Fitting a minibinder to 8-oxo-dGTP diphosphatase

An arginine on a loop sets a positive charge beside an otherwise largely hydrophobic site on the target, 8-oxo-dGTP diphosphatase from the Parcubacteria group. A 63-residue minibinder meets this site with its second and third helices and the loop between them. Every structure and every change in binding described here is computed, not measured.

Target sequence: MENQNINSTRPQFPAGINVFVIRDGKLLLGKRKSSYHDSEWGLPGGHLEHGEMMMEAATRELKEETNLDAGSMTFVIAENDPRDDGNHYVHFGFRAEDVKGEVVNTEPDKCYSWEWFTLDALPEPLFIGHKKLIEGFVQGKLFHE

Starting binder sequence: MFDLSLFDEMETDPVPQEVKNIMYVLLQSFYEMEEKGYSDDDLQFFVEFMKGLYELLKKQFGQ

Predicted complex (target, then binder):
């Protein structure tokens, strides 16, 4: 029996993966349903999990949350998000390419809705954990400090 | 002992400074994980993650 996924106290990796889906010039965002920053708009994604390659994780998270299938993923931005304890957490943004299917809200207990927004009219508020990542993406940055 | 030689190689690789900055933040994260007592298995995975990411970034942004 391997150590993975059987230890409820396993520390979280300090990295997250988020996905930018652009269709017809619009960005896909989800309205969070959560005790933590409820009703803020965020990207599909999740934390890095042991044993999973980054693009594999991006594809899995996108499918699990939105039912969309990406043909490939392109790295677009990373963001350094220091935590309250001063330790580093890095968000990695990937653009989904050759996306097929229509959005389905697959986890309605975690998300009110998925909606499409033009980049010049993004909704407010953006989820604070993704705000710099999203803004950096719009600005064409590769890395947001 | 963990193989962090990618960081020595990166110093002379023809990649944008932003790529190097991303990798250095991850190196700092690695040492923070070590200080917090992450298992050797978790730390080894994170080393492999950093290596895979750097290869991707070199391919995508390298000169």
């Amino acid at each position: 029996m391997e150590n993975q996924n059987i230890n409820s106290t396993r520390p979280q990796f300090p990295a997250g993966i988020n996905v930018f889906v652009i269709r017809d010039g619009k960005l896909l965002l989800g309205k969070r349903k959560s005790s933590y920053h409820d009703s803020e708009w965020g990207l599909p994604g999740g934390h890095l999990e042991h044993g999973e390659m980054m693009m594999e994780a991006a594809t899995r998270e996108l499918k699990e949350e939105t039912n969309l299938d990406a043909g490939s993923m392109t790295f677009v931005i990373a963001e350094n998000d220091p935590r309250d304890d001063g330790n580093h957490y890095v968000h990695f943004g990937f653009r989904a390419e050759d996306v097929k299917g229509e959005v389905v809200n697959t986890e309605p207990d975690k998300c009110y809705s998925w909606e499409w927004f033009t980049l010049d009219a993004l909704p407010e508020p953006l989820f604070i954990g993704h705000k710099k990542l999203i803004e950096g993406f719009v600005q064409g940055k590769l890395f947001h400090e | 002992m963990f193989d962090l030689s990618l960081f020595d190689e990166m110093e002379t690789d023809p990649v944008p400074q932003e790529v190097k900055n991303i990798m250095y933040v991850l190196l700092q994260s690695f040492y923070e994980m070590e200080e917090k007592g992450y298992s050797d298995d978790d730390l080894q995975f994170f080393v492999e993650f950093m290596k895979g990411l750097y290869e991707l970034l070199k391919k995508q942004f390298g000169q």

Each candidate adds mutations to the incumbent, the best design so far. Mutations are always in the binder, and the target's residues are identified as such.

True or false: Y to W at position 38 with F to D at position 45 would cost the binder some binding?

Result: True, predicted binding is lost. On helix 3, D45 gains a salt bridge to target R10 but gives up packing along the target's L48 to E52, and the binder's D41 loses its own bridge to that arginine. In the loop, W38 drops a hydrogen bond to the backbone of target Q12. Neither mutation can be blamed alone.

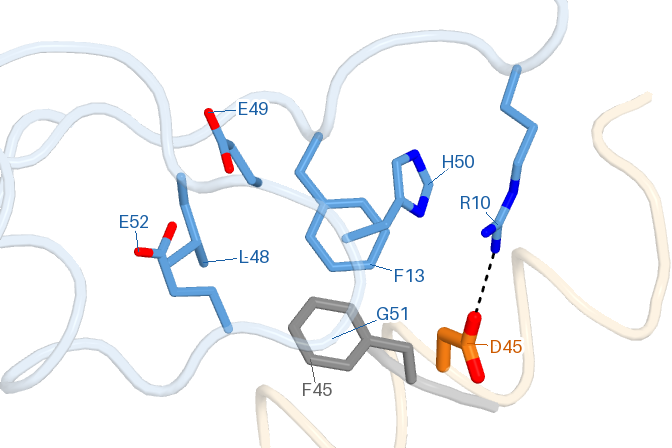
F to D at position 45 near target R10, F13 and L48 to E52, with the old side chain gray, the new one orange and target residues blue. Throughout, dashed lines are the polar contacts of just the one model drawn; a bond that most other predictions lack is treated as absent in the text.

Would N to L at position 21, M to E at 33, F to L at 49 and L to M at 56 mature affinity?

Result: No, predicted affinity erodes sharply. The candidate cannot be placed reliably on the target, so its contacts are unknown. It may suffer from putting a charge where M33 lies against target F13 and P14, or from removing the ring that meets target L48, M54 and F92.

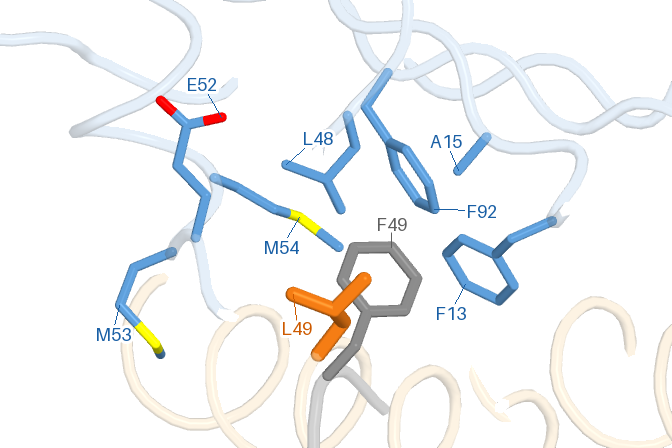
F to L at position 49, with target F13, L48, M54 and F92.

Which way does affinity shift with N to W at position 21, S to G at 29, E to T at 32 and D to Q at 41?

Result: Steeply downward, by prediction. On helix 2, the short T32 loses the glutamate's hydrogen bonds to target H88. On helix 3, Q41 keeps none of the aspartate's links to target R10 and H50. Glycine may also loosen helix 2.

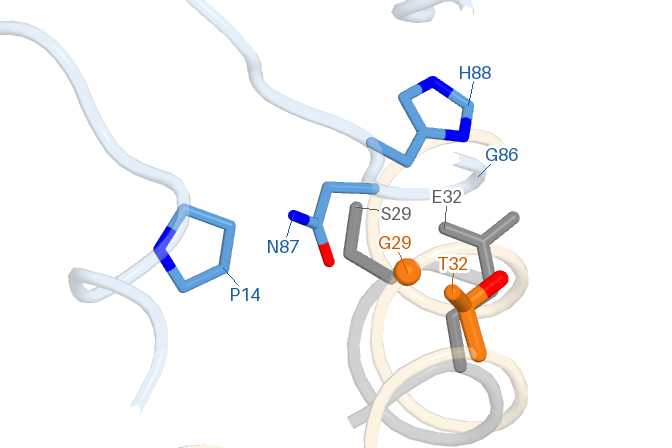
E to T at position 32 and S to G at 29, with target P14, G86, N87 and H88.

Statement: F to Y at both positions 45 and 49 would impair recognition of the target. True?

Result: True, modelled recognition is badly impaired. Y49 forms hydrogen bonds to the backbone of target E49 and E52 but leaves target M54 and F92, while Y45 covers less of the neighbouring target loop. The new polar bonds seem a poor exchange for hydrophobic packing.

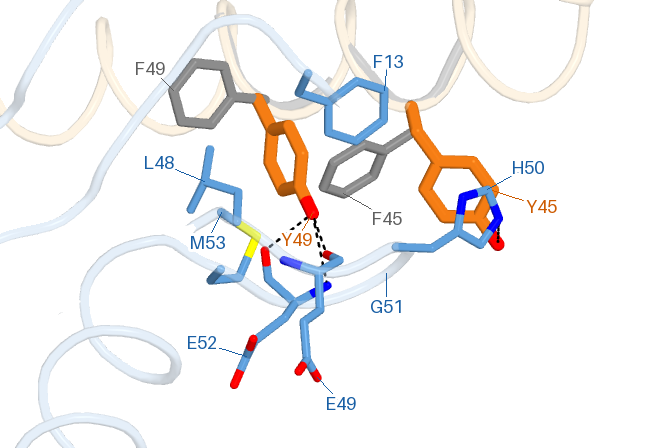
F to Y at positions 49 and 45, with target F13 and L48 to M53.

Do D to E at position 41, Y to F at 54, L to E at 56 and F to N at 61 make a weaker binder?

Result: Yes, it is predicted to be far weaker, and no dependable complex emerges. In the incumbent, L56 and F61 both rest on target F75, so polar replacements plausibly spoil a hydrophobic patch. The starting design still stands.

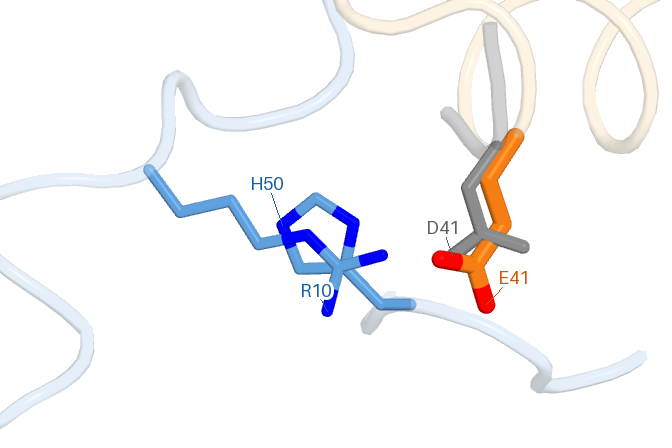
D to E at position 41, with target R10 and H50.

True or false: D to E at position 41 with F to W at position 46 would sacrifice some binding?

Result: False; the binder gains predicted binding, and this candidate becomes the incumbent. On helix 3, W46 keeps target F13 and P14 and exchanges target L48 for A15. E41 only grazes target R10, losing the salt bridge and the bonds to target H50. The larger ring may outweigh those losses, though neither mutation is tested alone.

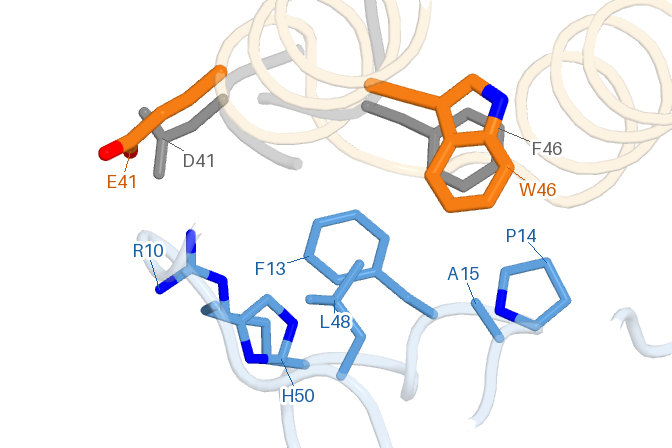
F to W at position 46 and D to E at 41, with target R10, F13, P14, A15 and H50.

Would E to Y at position 18, I to W at 22, L to I at 26 and Q to L at 60 count as affinity maturation?

Result: No, computed affinity falls a long way, with no trustworthy binding arrangement. Tryptophan may be too bulky where I22 of helix 2 fits among target F75, A78 and F143. Leucine also cannot supply Q60's hydrogen bond to the backbone of target F75.

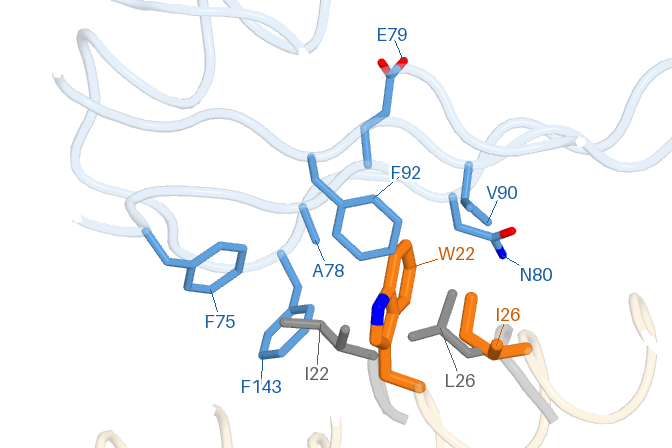
I to W at position 22 and L to I at 26, with target F75, A78, V90, F92 and F143.

In which direction do S to I at position 29 and F to D at position 45 move affinity?

Result: Upward, by prediction, and both mutations are carried forward. I29 replaces a hydrogen bond to target H88 with packing against target P14, H88 and V90. D45 trades aromatic packing for a salt bridge to target R10. The same aspartate appears in an earlier losing candidate, so context seems to matter: position 41 no longer bridges to the arginine, although I29 could also account for the gain.

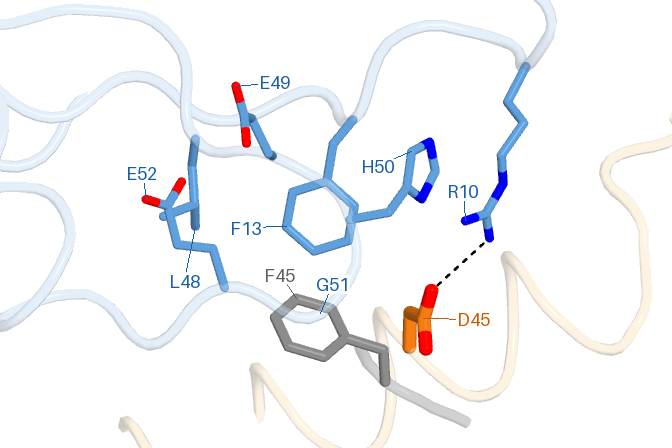
F to D at position 45, with target R10, F13 and L48 to E52.

Statement: W to H at position 46, F to V at 49, L to D at 53 and Q to L at 60 would impair recognition. True?

Result: True, predicted recognition suffers severely, and the binder's placement is uncertain. Helix 3 loses large hydrophobic rings and takes on a charge where L53 meets target M54 and F92. Burying an unpaired carboxylate there is likely to be costly.

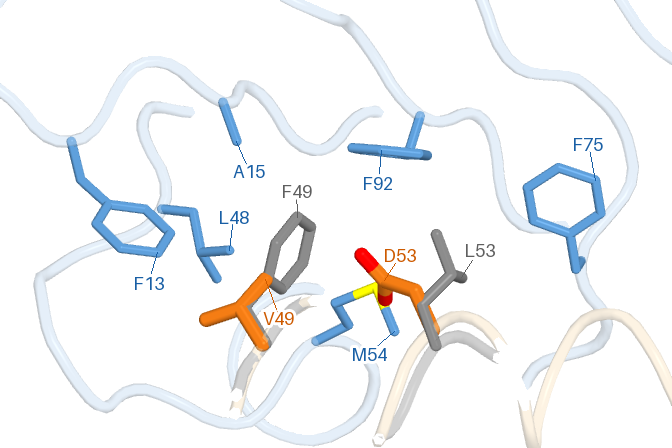
F to V at position 49 and L to D at 53, overlaid on the incumbent's pose, with target L48, M54 and F92.

Do V to T at position 19 and L to I at position 26 weaken the binder?

Result: Yes, it is modelled as weaker. T19 just brushes target L142, as valine does. I26 keeps target V90 but loses target F92, suggesting that leucine's shape reaches better from helix 2 to this strand.

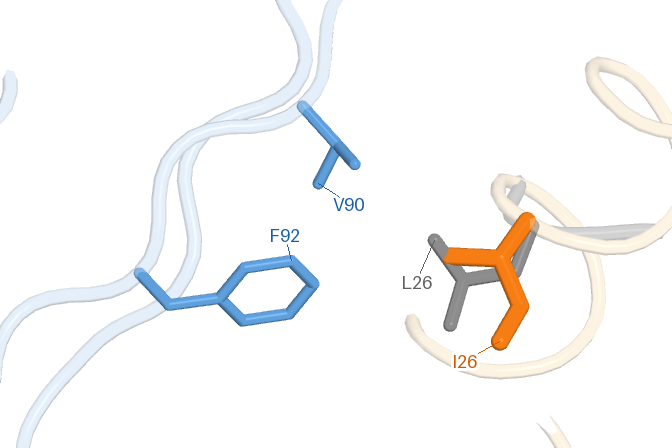
L to I at position 26, with target V90 and F92.

True or false: I to A at position 29 with D to Q at position 42 would cost binding?

Result: True, much of the predicted binding goes, and no reliable complex remains to inspect. Alanine offers little to replace I29's packing on target P14, H88 and V90, and neutral glutamine cannot reproduce D42's salt bridge to target R10. Either loss could matter.

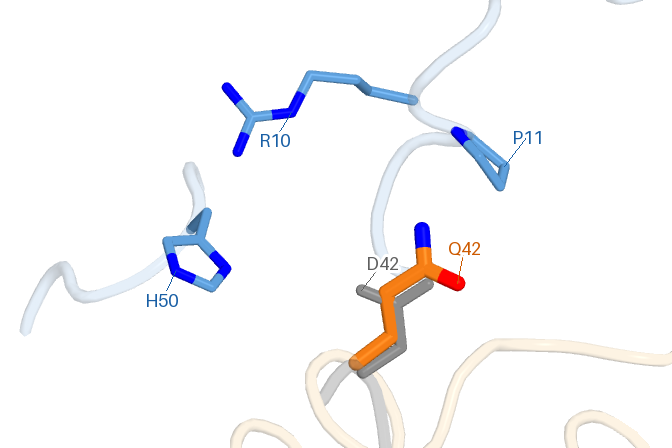
D to Q at position 42, with target R10, P11 and H50.

Would V to H at position 19 with I to M at position 22 be an affinity-maturing change?

Result: No, expected affinity erodes greatly. Yet H19 now packs against target F75 and L142, and M22 adds target F92 to isoleucine's partners. On helix 3, L56 loses target F75 and F61 loses target L142, but the contacts do not readily explain so large a drop.

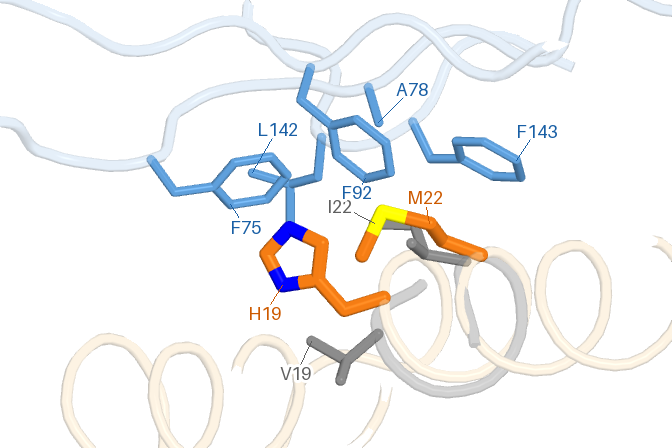
I to M at position 22 and V to H at 19, with target F75, A78, F92, L142 and F143.

Where does affinity go with T to G at position 12, Y to W at 38, L to A at 53 and L to M at 56?

Result: Upward; predicted affinity rises, and all four mutations enter the incumbent. A53 nearly lets go of target M54 and F92, while M56 picks up both, adds target F94 and keeps target M55 and F75. Alanine may be making room for the flexible methionine a turn away. W38 exchanges the backbone bond to target Q12 for packing on target P14 and H50, and G12, on helix 1, makes no lasting contact. The credit belongs to the set.

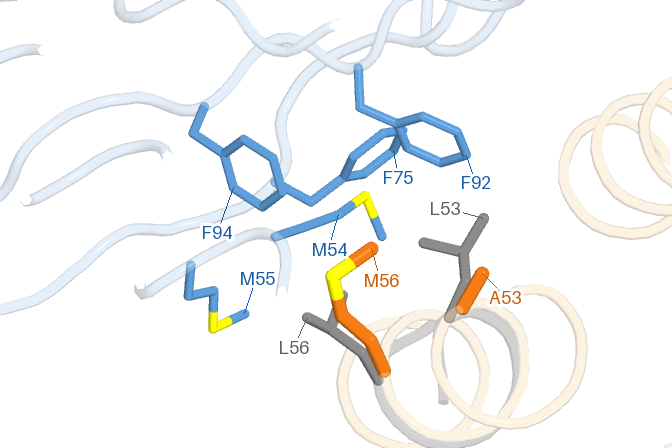
L to M at position 56 and L to A at 53, with target M54, M55, F75, F92 and F94.

Statement: W to Y at position 38, D to W at 45, A to L at 53 and M to E at 56 would impair recognition. True?

Result: True, computed recognition is much poorer. Y38 and L53 recover their earlier contacts, and W45 gains packing at the price of the salt bridge to target R10. E56 retains only target M55 from methionine's partners, probably because a charge suits that hydrophobic patch poorly.

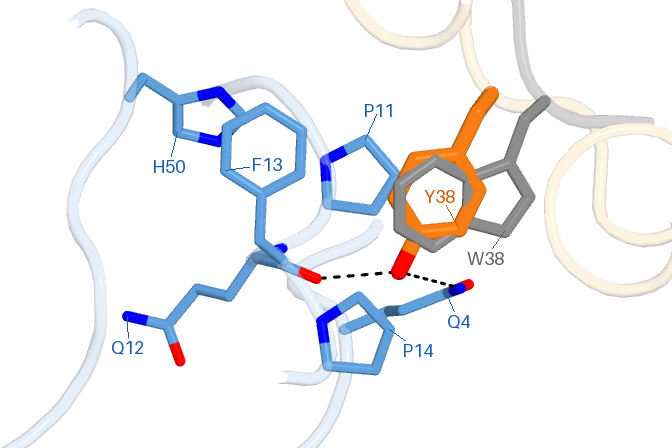
W to Y at position 38, with target P11, Q12, P14 and H50.

Do V to T at position 15 and I to V at position 29 give a weaker binder?

Result: Yes, a far weaker one in prediction, with no convincing docked position. V15 lies in a loop without steady target contact, while I29 touches target H88 and V90. Trimming that side chain may loosen the fit, but the contacts leave the size of the effect unexplained.

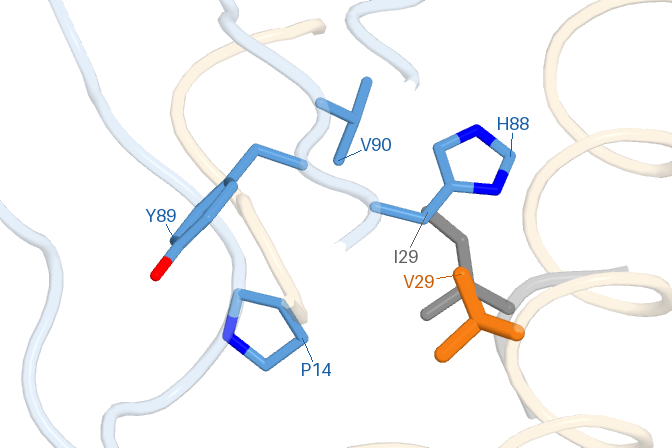
I to V at position 29, overlaid on the incumbent's pose, with target P14, H88, Y89 and V90.

True or false: I to Y at position 22 with Q to K at position 28 would reduce binding?

Result: True, and the predicted loss is large. Y22 reaches more of the target and hydrogen bonds to the backbone of target E79. However, N21 loses target F143, L26 loses target F92, and K28 scarcely keeps glutamine's contact with target H88. The bulky ring may gain its contacts at its neighbours' expense.

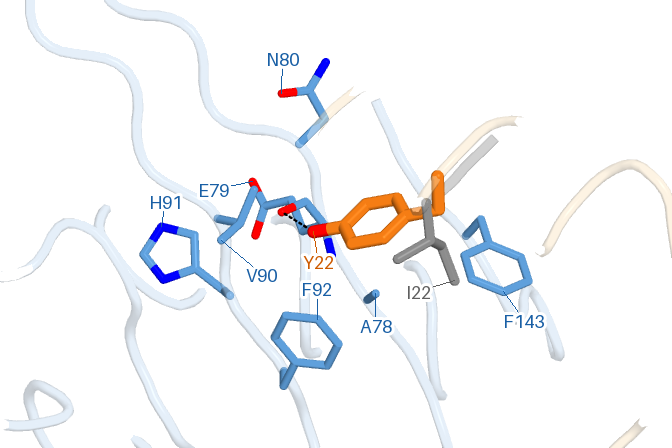
I to Y at position 22, with target A78, E79, N80, V90, F92 and F143.

Would N to Y at position 21, I to Y at 22, K to D at 36 and F to I at 49 mature affinity?

Result: No, modelled affinity drops heavily, and the candidate finds no well-defined fit. Possible causes include crowding on helix 2, loss of K36's hydrogen bond to the backbone of target G86, and removal of the F49 ring from among target F13, A15, L48, M54 and F92.

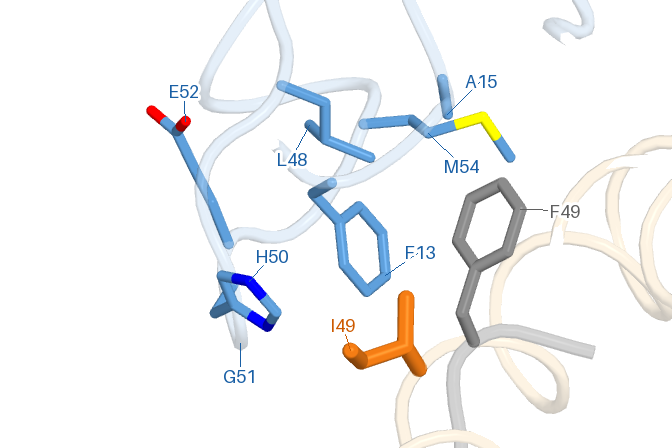
F to I at position 49, overlaid on the incumbent's pose, with target F13, A15, L48 and M54.

The best design overall is the remaining incumbent, which is predicted to bind far better than the start. Its new residues are G12, I29, W38, E41, D45, W46, A53 and M56.

Final binder sequence: MFDLSLFDEMEGDPVPQEVKNIMYVLLQIFYEMEEKGWSDEDLQDWVEFMKGAYEMLKKQFGQ

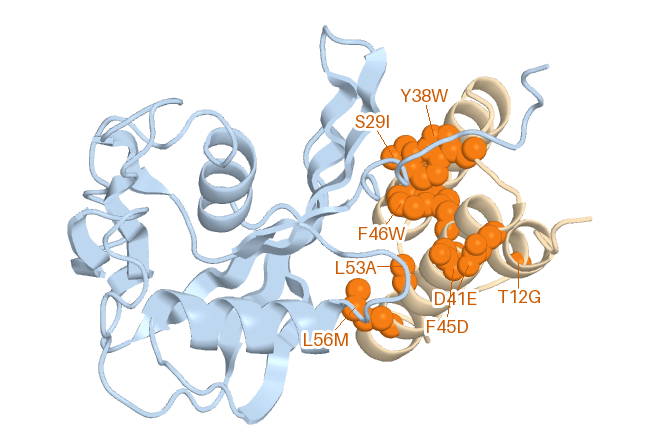
The whole final complex, with the target pale blue, the binder pale orange and side chains that differ from the start as orange spheres.

The predictions favor a broad hydrophobic face with polar contacts around it. On helix 3, that means tryptophan at 46 against target F13, P14 and A15, phenylalanine at 49 against target L48, M54 and F92, and methionine at 56 reaching target F92 and F94 beside a small residue at 53. The binder's L57 and F61 cover target F75, and its loop residue W38 lies on target P11, P14 and H50. Helix 2 does best with aliphatic side chains of the proper shape, I22, L26 and I29, against the target's strands.

Around that face, the favored design pairs aspartates at 42 and 45 with target R10, and keeps hydrogen bonds from E32 to target H88 and from K36 and Q60 to the target's backbone. Since mutations arrive in groups, each preference is an inference. The predictions argue against acidic residues at 33, 53 or 56, large rings at 22, shrinking I29, and replacing F49 with anything smaller or more polar.